Nanobody variants against a DUF306 protein from Echinicola

The starting design is a nanobody of 117 residues, modelled against the strands and neighbouring loops of a DUF306 domain-containing protein from Echinicola. All structures and binding effects here are computed rather than measured, and may be mistaken.

The target, possibly one domain of the full protein: MIVFGLFSCGGPTDIGKYEWSVREINGAPATQEQLAKLSLKFEAESKVTGQAPCDEFRGKAVYNKDKVKFTTLYTDQNSCDQGALQSAYLSSLENSATYTTTANRMVFFDKDGNITVEFEQKK

The starting nanobody: QLQLVESGGGLVQAGGSLRLSCTASGSVLLMGWFRQGPGKEREFVAYILWDGGSTYYADSVKGRFTISRDNAKNTLYLQMNSLKSEDTAVYYCAAVYYPSGRAKNVWGKGTRVTVSS

Modelled complex:
């Protein structure tokens, strides 16, 4: 077993090969338990899906080696007591413009280079 | 703690050019430049993603400033051409890096650029 292969840290990570769980949403306080339930997965045909606090969400996203662009993301509009966190997560995705990966982490940035969302690769 | 060392600031006449440099002491996710002019809030100038090389610029500097990097020297550059008096500011090198647990921002001490008319 090659140790560095477990972390996918050699060359550019294809972010479409993995599902991602949220570690941090910049500017939105939340517990690690709340964040760990949130997810993002890039699908075929520029589709994207994931788990937000109140709903699963879906939409379109395009990406290349270091840029990412989300369309408006949709939910089934179920309400719950984490609506503010849901709005923050979906808005942070929609504001994201670039990204980088390091080991099993992925970090999104807005057009000014501010961190928006940080993820960890699901195993 | 990641350290950023800036250089290249100075006095230059309007229409002139100046090149800023910033060397990082360790691995970074992105680096960029912000500036603060007299009596103004700090504003974004440009950034570059370290591995992918994609760049972003504020509208006020597009076409005049070029951000670049040298991965081997771990050094960020800002080539500033066609300088105007409104470009007078302290220019701050900035980076995002990953020390442990989460990504963090860090700032340099700044380098002063004065554009005389």
């Amino acid at each position: 077993m090659i140790v560095f292969g477990l972390f996918s840290c050699g060359g550019p990570t294809d972010i479409g090969k993995y599902e991602w769980s949220v570690r941090e949403i910049n500017g939105a306080p939340a517990t690690q338990e709340q964040l760990a339930k949130l997810s993002l997965k890039f699908e075929a045909e520029s589709k994207v899906t994931g788990q937000a606090p109140c709903d699963e969400f879906r939409g379109k996203a395009v990406y290349n080696k270091d840029k990412v662009k989300f369309t408006t993301l949709y939910t089934d509009q179920n309400s719950c007591d984490q609506g503010a966190l849901q709005s923050a997560y979906l808005s942070s995705l929609e504001n994201s413009a670039t990204y980088t990966t390091t080991a099993n982490r992925m970090v999104f940035f807005d057009k000014d280079g501010n961190i928006t969302v940080e993820f960890e690769q699901k195993k | 703690q990641l350290q950023l060392v800036e250089s290249g600031g100075g006095l230059v006449q309007a229409g002139g050019s100046l090149r800023l440099s910033c060397t990082a002491s360790g691995s970074v996710l992105l680096m960029g430049w912000f500036r603060q002019g007299p009596g103004k809030e700090r504003e974004f100038v440009a950034y570059i993603l370290w591995d992918g090389g994609s760049t972003y610029y504020a509208d006020s500097v597009k076409g005049r400033f070029t951000i670049s990097r040298d991965n081997a020297k771990n050094t960020l550059y800002l080539q500033m051409n066609s300088l105007k008096s409104e470009d007078t500011a302290v220019y701050y090198c900035a980076a995002v890096y990953y020390p442990s647990g989460r990504a963090k921002n860090v700032w340099g001490k700044g380098t002063r650029v004065t554009v005389s008319s």

Numbering runs sequentially along each chain, not by an antibody scheme. Target residues are always identified as such, and all others belong to the binder.

Leu29, Leu30, Leu49 and Val96 gather around target Phe109, on a strand. Phe44 and Tyr47 meet the adjoining target loop, Asp110 to Ile115, while Gly52, Ser54 and Tyr56 meet a second target loop, Lys65 to Lys67. In the binder's third binding loop, Tyr98 hydrogen-bonds to target Arg105 and Glu118, and Arg102 forms a salt bridge with target Glu24.

1. Gly53 only grazes target Asp66. In what direction, if any, would Gly53→Arg move binding? Steeply downward, by prediction, so the start remains the running best. The variant cannot be placed reliably on the target. Although an acidic partner lies nearby, this spot may lack room for arginine or need glycine's backbone flexibility.

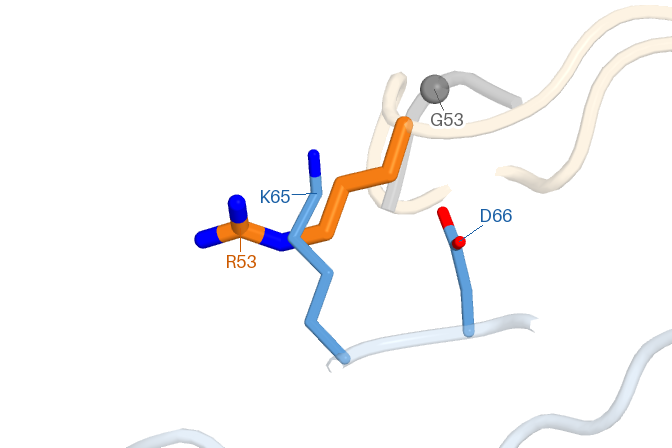
Gly53→Arg is overlaid on the earlier pose, with the old residue gray, the new one orange, and target Lys65 and Asp66 blue. These views use one predicted model apiece and draw its polar contacts as dashes; the text follows the consensus of the predictions, so the two can differ.

2. Tyr47 hydrogen-bonds to target Thr98 and the backbone of target Asp110, and lies against target Lys111, Asp112 and Gly113. Tyr56 rests on target Lys67, Ala97, Thr98 and Lys111. How is the thermodynamic favourability of binding affected by Tyr47→Arg with Tyr56→Phe? It is predicted to go down, and both changes are dropped. No dependable pose emerges. Losing the ring and hydrogen bonds of Tyr47 is a plausible cause, but this trial cannot separate the two changes.

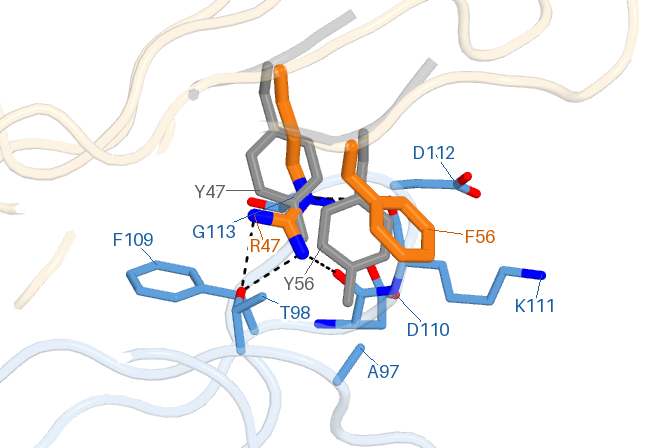
Tyr47→Arg and Tyr56→Phe appear with target Ala97, Thr98 and Phe109 through Gly113.

3. Leu49 nestles among target Asp66, Thr98 and Phe109. Could Leu49→Arg give the binder a tighter hold? No, the predicted hold is far looser, and leucine stays. The variant's placement is uncertain. Burying a long, charged side chain beside the aromatic ring probably costs more than pairing with the aspartate could repay.

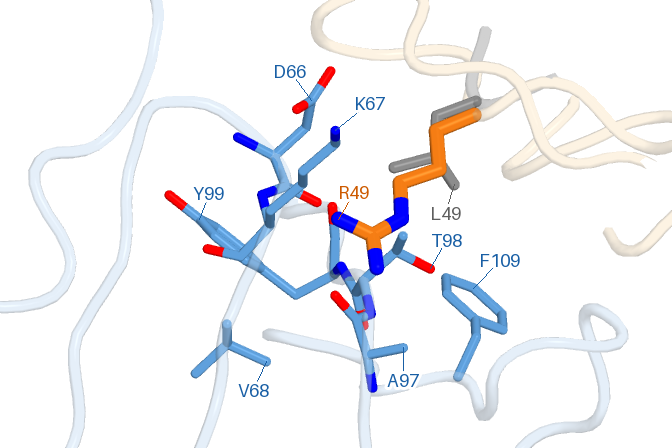
Leu49→Arg is overlaid on the earlier pose near target Asp66, Thr98 and Phe109.

4. Leu29 lies across the strands, touching target Thr100, Thr102, Val107 and Phe109. Consider Leu29→Phe. Does it raise, lower, or preserve binding? It lowers predicted binding greatly and is set aside. No convincing complex results. Both residues are hydrophobic, so the difficulty may be the size and rigidity of the ring.

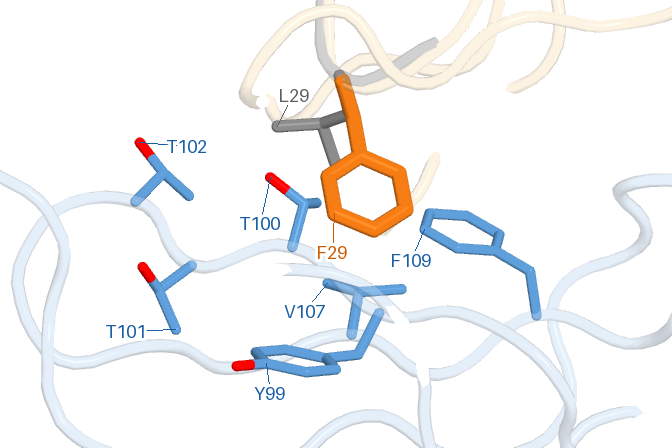
Leu29→Phe is overlaid on the earlier pose near target Thr100, Thr102, Val107 and Phe109.

5. Gly52 hydrogen-bonds through its backbone to target Lys65. Which way, if at all, would Gly52→Ser move binding? Strongly upward in the prediction, making this variant the running best. Ser52 sits against target Asp66 and hydrogen-bonds to it. A small hydroxyl side chain seems well suited to reaching the carboxylate without crowding the loop.

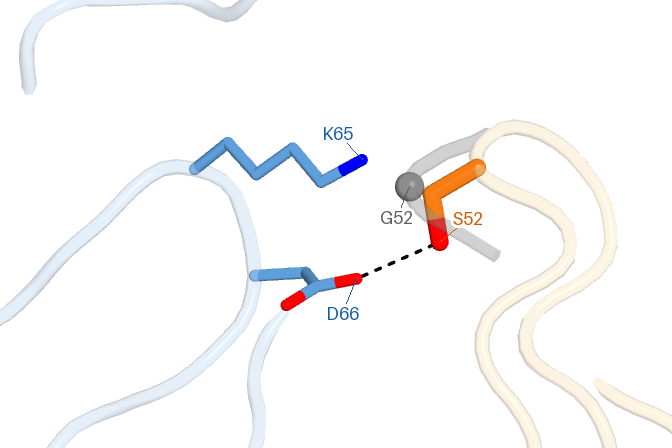
Gly52→Ser appears beside target Lys65 and Asp66.

6. Leu49 contacts target Asp66, Thr98 and Phe109, while Asn105 just brushes target Ile115. What happens to the favourability of binding with Leu49→Met and Asn105→Ile? It is computed to fall sharply, and neither change is kept. The binding arrangement is unresolved. Flexible methionine may fit less snugly than branched leucine, though the isoleucine could also be responsible.

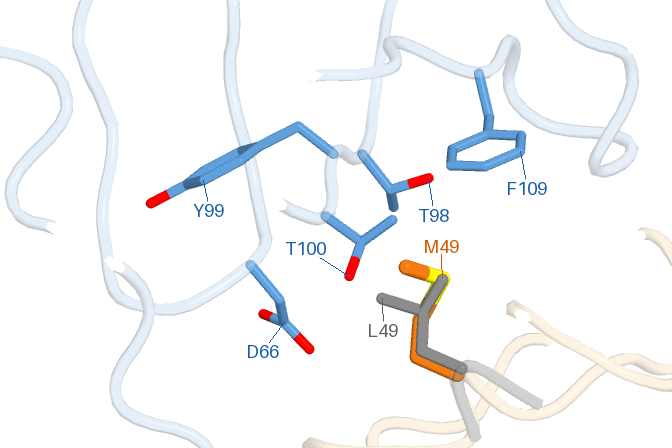
Leu49→Met appears with target Asp66, Thr98 and Phe109.

7. Leu30 touches target Phe109 and Gly113. Could Leu30→Val tighten the binder's hold? No, a looser hold is expected, so leucine remains. Val30 still meets target Phe109 but loses target Gly113. Being one carbon shorter, it apparently cannot span both the strand and the loop.

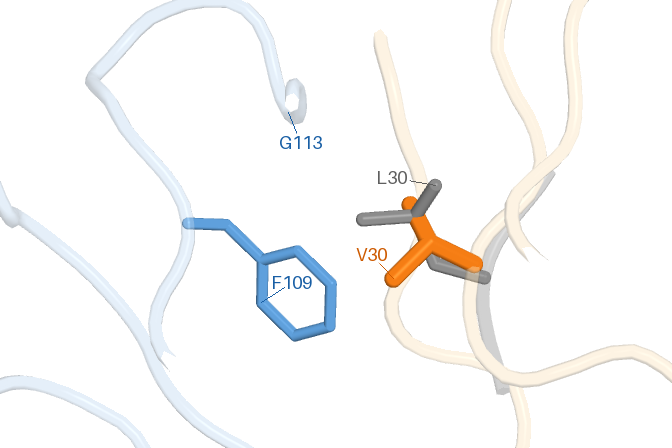
Leu30→Val appears beside target Phe109 and Gly113.

8. The backbone of Gly101 hydrogen-bonds to target Arg23. Consider Gly101→Ser. Does it raise, lower, or preserve binding? It roughly preserves predicted binding, and the running best keeps glycine. The Ser101 backbone bonds to both target Arg23 and target Arg105, but Tyr98 loses its hydrogen bond to the latter, and Tyr47 loses contact with target Lys111. The gain and losses may cancel.

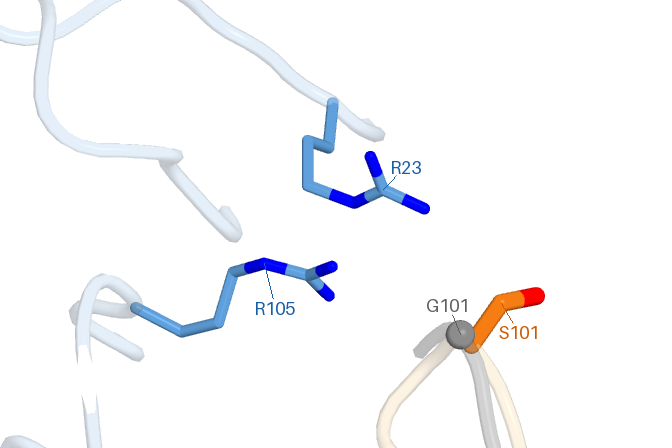
Gly101→Ser appears with target Arg23 and Arg105.

9. Ser52 touches and hydrogen-bonds to target Asp66. In what direction, if any, would Ser52→Tyr move binding? Downward, as modelled, so serine stays. Tyr52 leans instead on target Pro12 and Lys65, and Tyr56 gains a hydrogen bond to target Asp66. Meanwhile Tyr47 loses its bond to target Asp110 and its contact with target Lys111, and Leu49 parts from target Thr98. The bulky ring seems to shift neighbouring parts of the interface.

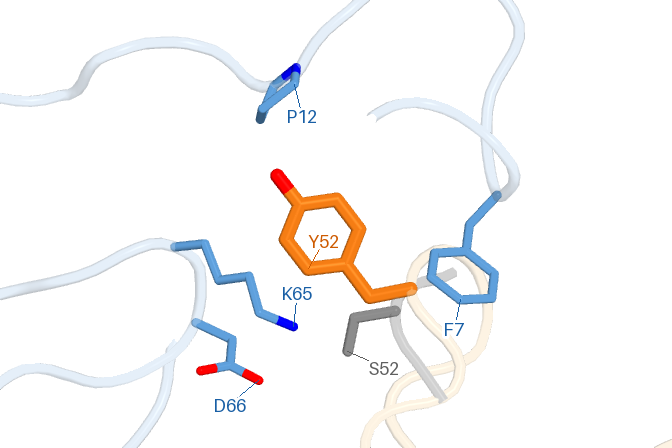
Ser52→Tyr appears among target Phe7, Pro12, Lys65 and Asp66.

10. Val96 fits against target Phe109 and Ile115. How does Val96→Leu affect the thermodynamic favourability of binding? It goes far down in the prediction, and valine is retained. There is no trustworthy pose to inspect, but the space may be too tight for a longer side chain, however similar its chemistry.

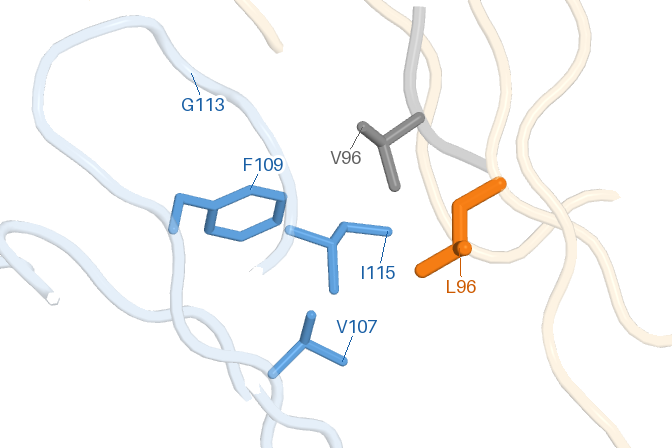
Val96→Leu appears with target Val107, Phe109, Gly113 and Ile115.

11. Ser54 hydrogen-bonds to target Asp66, and Arg102 pairs with the charge of target Glu24. Could Ser54→Ile with Arg102→His give a tighter hold? No, the computed hold is much looser, and the pair is discarded. The complex is poorly defined. Isoleucine has no hydroxyl, and histidine is shorter than arginine and mostly neutral, so either change could remove a useful polar link.

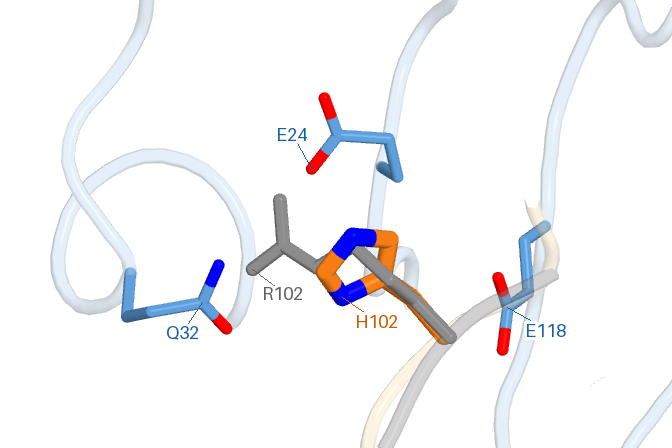
Arg102→His appears with target Glu24, Gln32 and Glu118.

12. Leu49 meets target Asp66, Thr98 and Phe109, and Val96 meets target Phe109 and Ile115. Consider Leu49→Arg with Val96→Ile. Do they raise, lower, or preserve binding? They lower predicted binding severely, leaving the running best unchanged. The variant has no clear docking position. Arginine alone causes a large drop in trial 3, so little can be inferred about isoleucine.

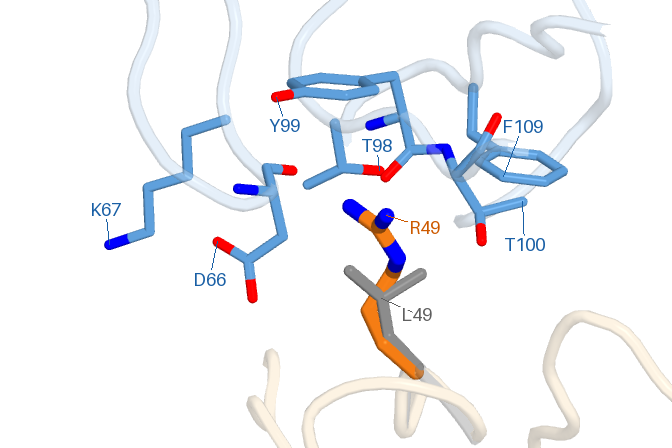
Leu49→Arg is overlaid on the earlier pose beside target Asp66, Lys67, Thr98 and Phe109.

13. Tyr47 hydrogen-bonds to target Thr98 and Asp110 while covering target Lys111 through Gly113. Which way, if at all, would Tyr47→Arg alone move binding? Far downward, by prediction, so tyrosine stays. No reliable pose is found. Arginine probably cannot reproduce the flat ring and well-placed hydroxyl. The drop in trial 2 is milder, but the running best differs, so that does not establish a benefit from Phe56.

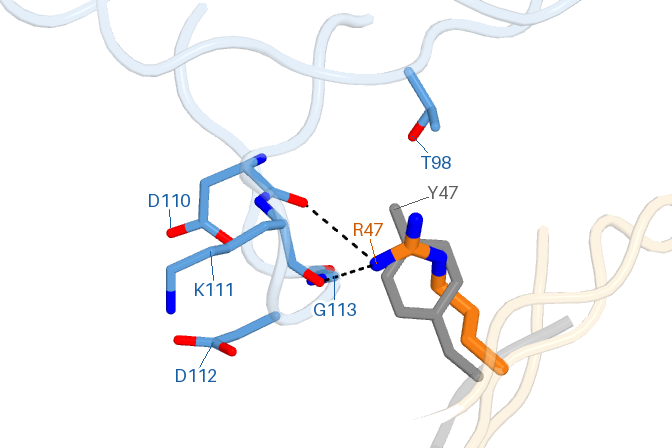
Tyr47→Arg appears with target Thr98 and Asp110 through Gly113.

14. In the running best, Leu29 rests on target Thr100 and Thr102. How is the favourability of binding affected by Leu29→Gly? It is expected to drop steeply, and the change is not kept. The binder's position becomes uncertain. Glycine removes the packing surface and may loosen the binder's own loop. Together with trial 4, this suggests a preference for leucine's size and shape.

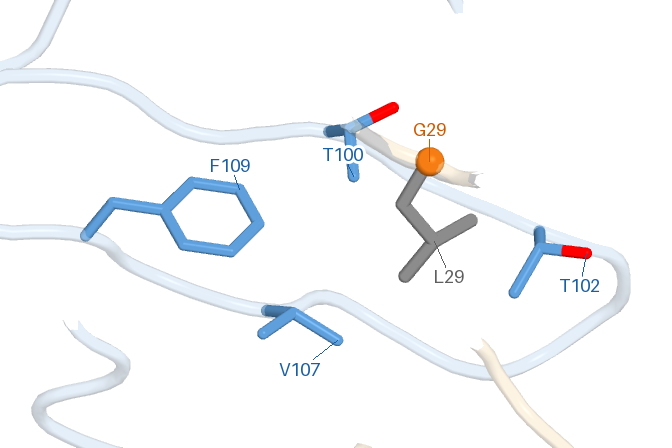
Leu29→Gly is overlaid on the earlier pose near target Thr100, Thr102, Val107 and Phe109.

15. The binder's Asn105 makes only glancing contact with target Ile115. Could Asn105→Arg give a tighter hold? Yes, a tighter hold is predicted, and this becomes the running best. The new arginine hydrogen-bonds to target Asn114. Its length probably lets it reach a polar loop residue that asparagine cannot.

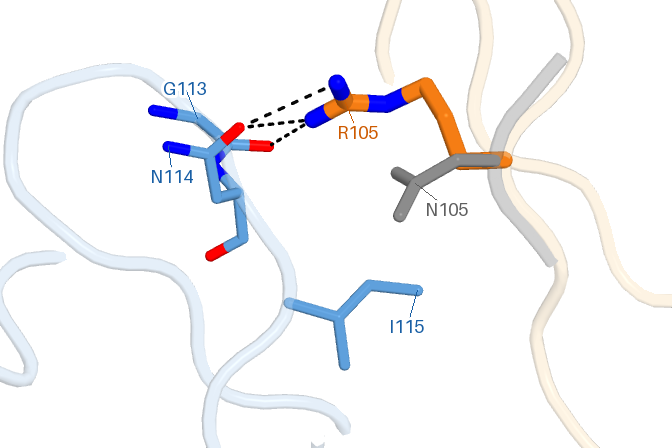
Asn105→Arg appears beside target Gly113, Asn114 and Ile115.

16. Neither Pro99 nor Ser100 touches the target consistently. Consider Pro99→Arg with Ser100→Asp. Do they raise, lower, or preserve binding? They raise predicted binding, and both join the running best. The new residues also lack lasting target contacts. Leu29 draws back from target Thr100 and Thr102, and Tyr98 loses its hydrogen bond to target Glu118. These contacts do not explain the gain. An effect on loop shape is possible, but neither change can be credited alone.

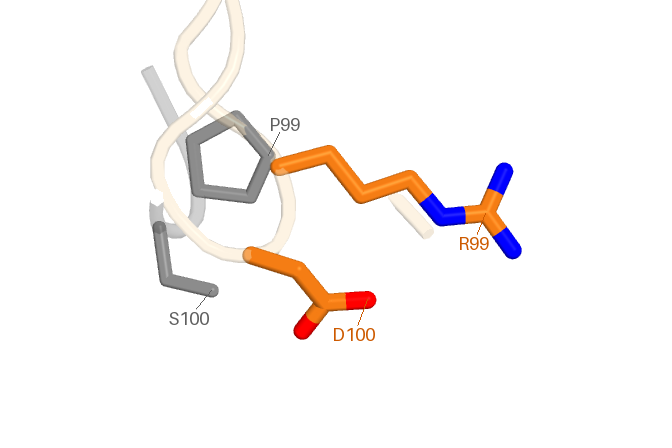
Pro99→Arg and Ser100→Asp appear with no target residue near enough to draw.

17. Leu29 now only skims target Thr100, Thr102 and Val107, while Leu30 presses against target Phe109 and Gly113. In what direction, if any, would Leu29→His with Leu30→Glu move binding? Sharply downward, as computed, so both leucines stay. The variant yields no credible pose. A charge beside target Phe109 is likely costly, though histidine may also fit poorly.

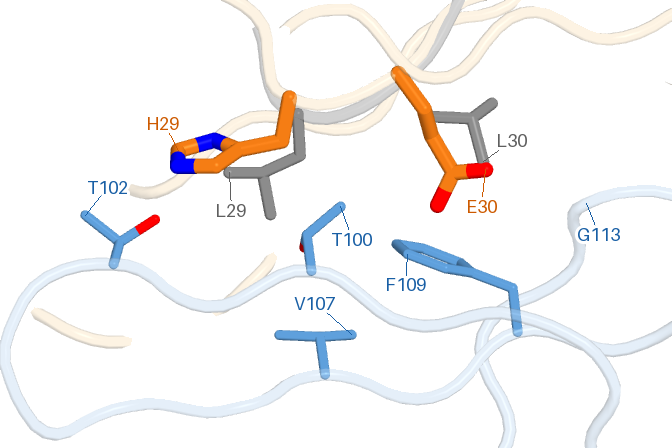
Leu29→His and Leu30→Glu are overlaid on the earlier pose near target Thr100, Thr102, Val107, Phe109 and Gly113.

18. Ser54 now hydrogen-bonds to target Lys65 and Asp66. How does Ser54→Lys affect the thermodynamic favourability of binding? It goes down in the prediction, and serine is kept. Lys54 touches target Asp66 without forming a salt bridge. Tyr56 gains a hydrogen bond to that aspartate, but Ser52 loses both its bond and its packing there, and Leu49 loses target Thr98. The long side chain appears to disturb a compact polar network.

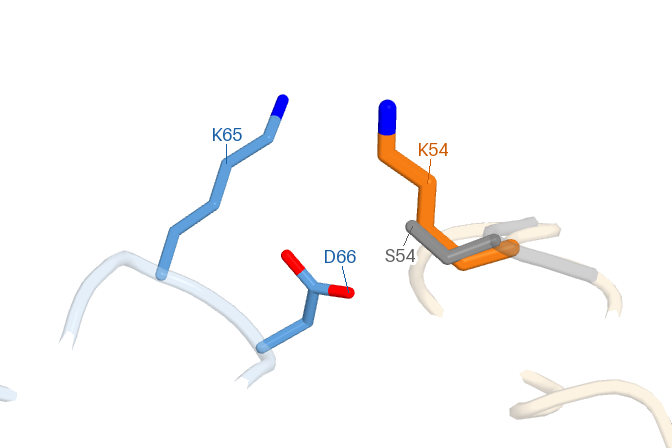
Ser54→Lys appears beside target Lys65 and Asp66.

The overall best is the design from trial 16, carrying Gly52→Ser, Pro99→Arg, Ser100→Asp and Asn105→Arg. It is predicted to bind far better than the start, and its interface is modelled with confidence.

Its sequence: QLQLVESGGGLVQAGGSLRLSCTASGSVLLMGWFRQGPGKEREFVAYILWDSGSTYYADSVKGRFTISRDNAKNTLYLQMNSLKSEDTAVYYCAAVYYRDGRAKRVWGKGTRVTVSS

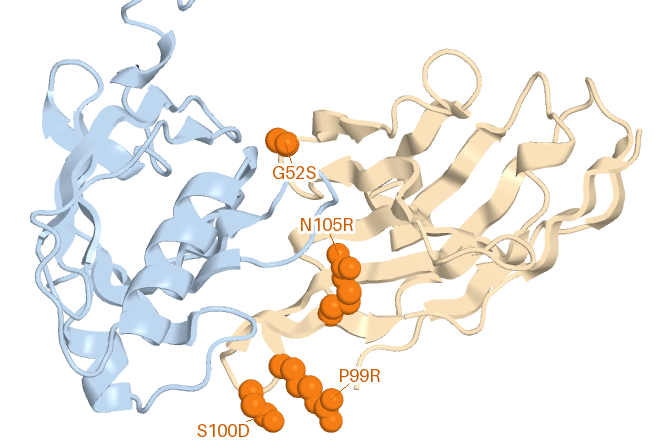
The whole final complex shows the target in pale blue and the binder in pale orange, with side chains that differ from the start as orange spheres.

Against this target, the predictions favour a closely fitted hydrophobic cluster around target Phe109, made of Leu30, Leu49 and Val96. Leucine is also preferred at position 29, although its contacts are faint in the final model. Next to the cluster, Tyr47 supplies a ring for the loop at target Asp112 and Gly113, along with hydrogen bonds to target Thr98 and Asp110.

Around that core, the predictions favour small hydroxyl side chains at positions 52 and 54 for target Asp66, arginine at binder position 105 for target Asn114, and Arg99 with Asp100 as a pair. Gly101 offers its backbone to target Arg23 and Arg105, and serine does about as well there. Phe44, Tyr56, Tyr98 and Ala103 also line the final interface, and Lys104 takes over the salt bridge to target Glu24, but none of these is tested alone.

The predictions argue against putting charge into the hydrophobic cluster, resizing residues 29, 30 or 96, replacing Tyr47 with arginine, or adding bulk at positions 52 to 54. A nearby opposite charge is not enough: arginine at 49 or 53 and lysine at 54 all weaken predicted binding, despite the proximity of target Asp66.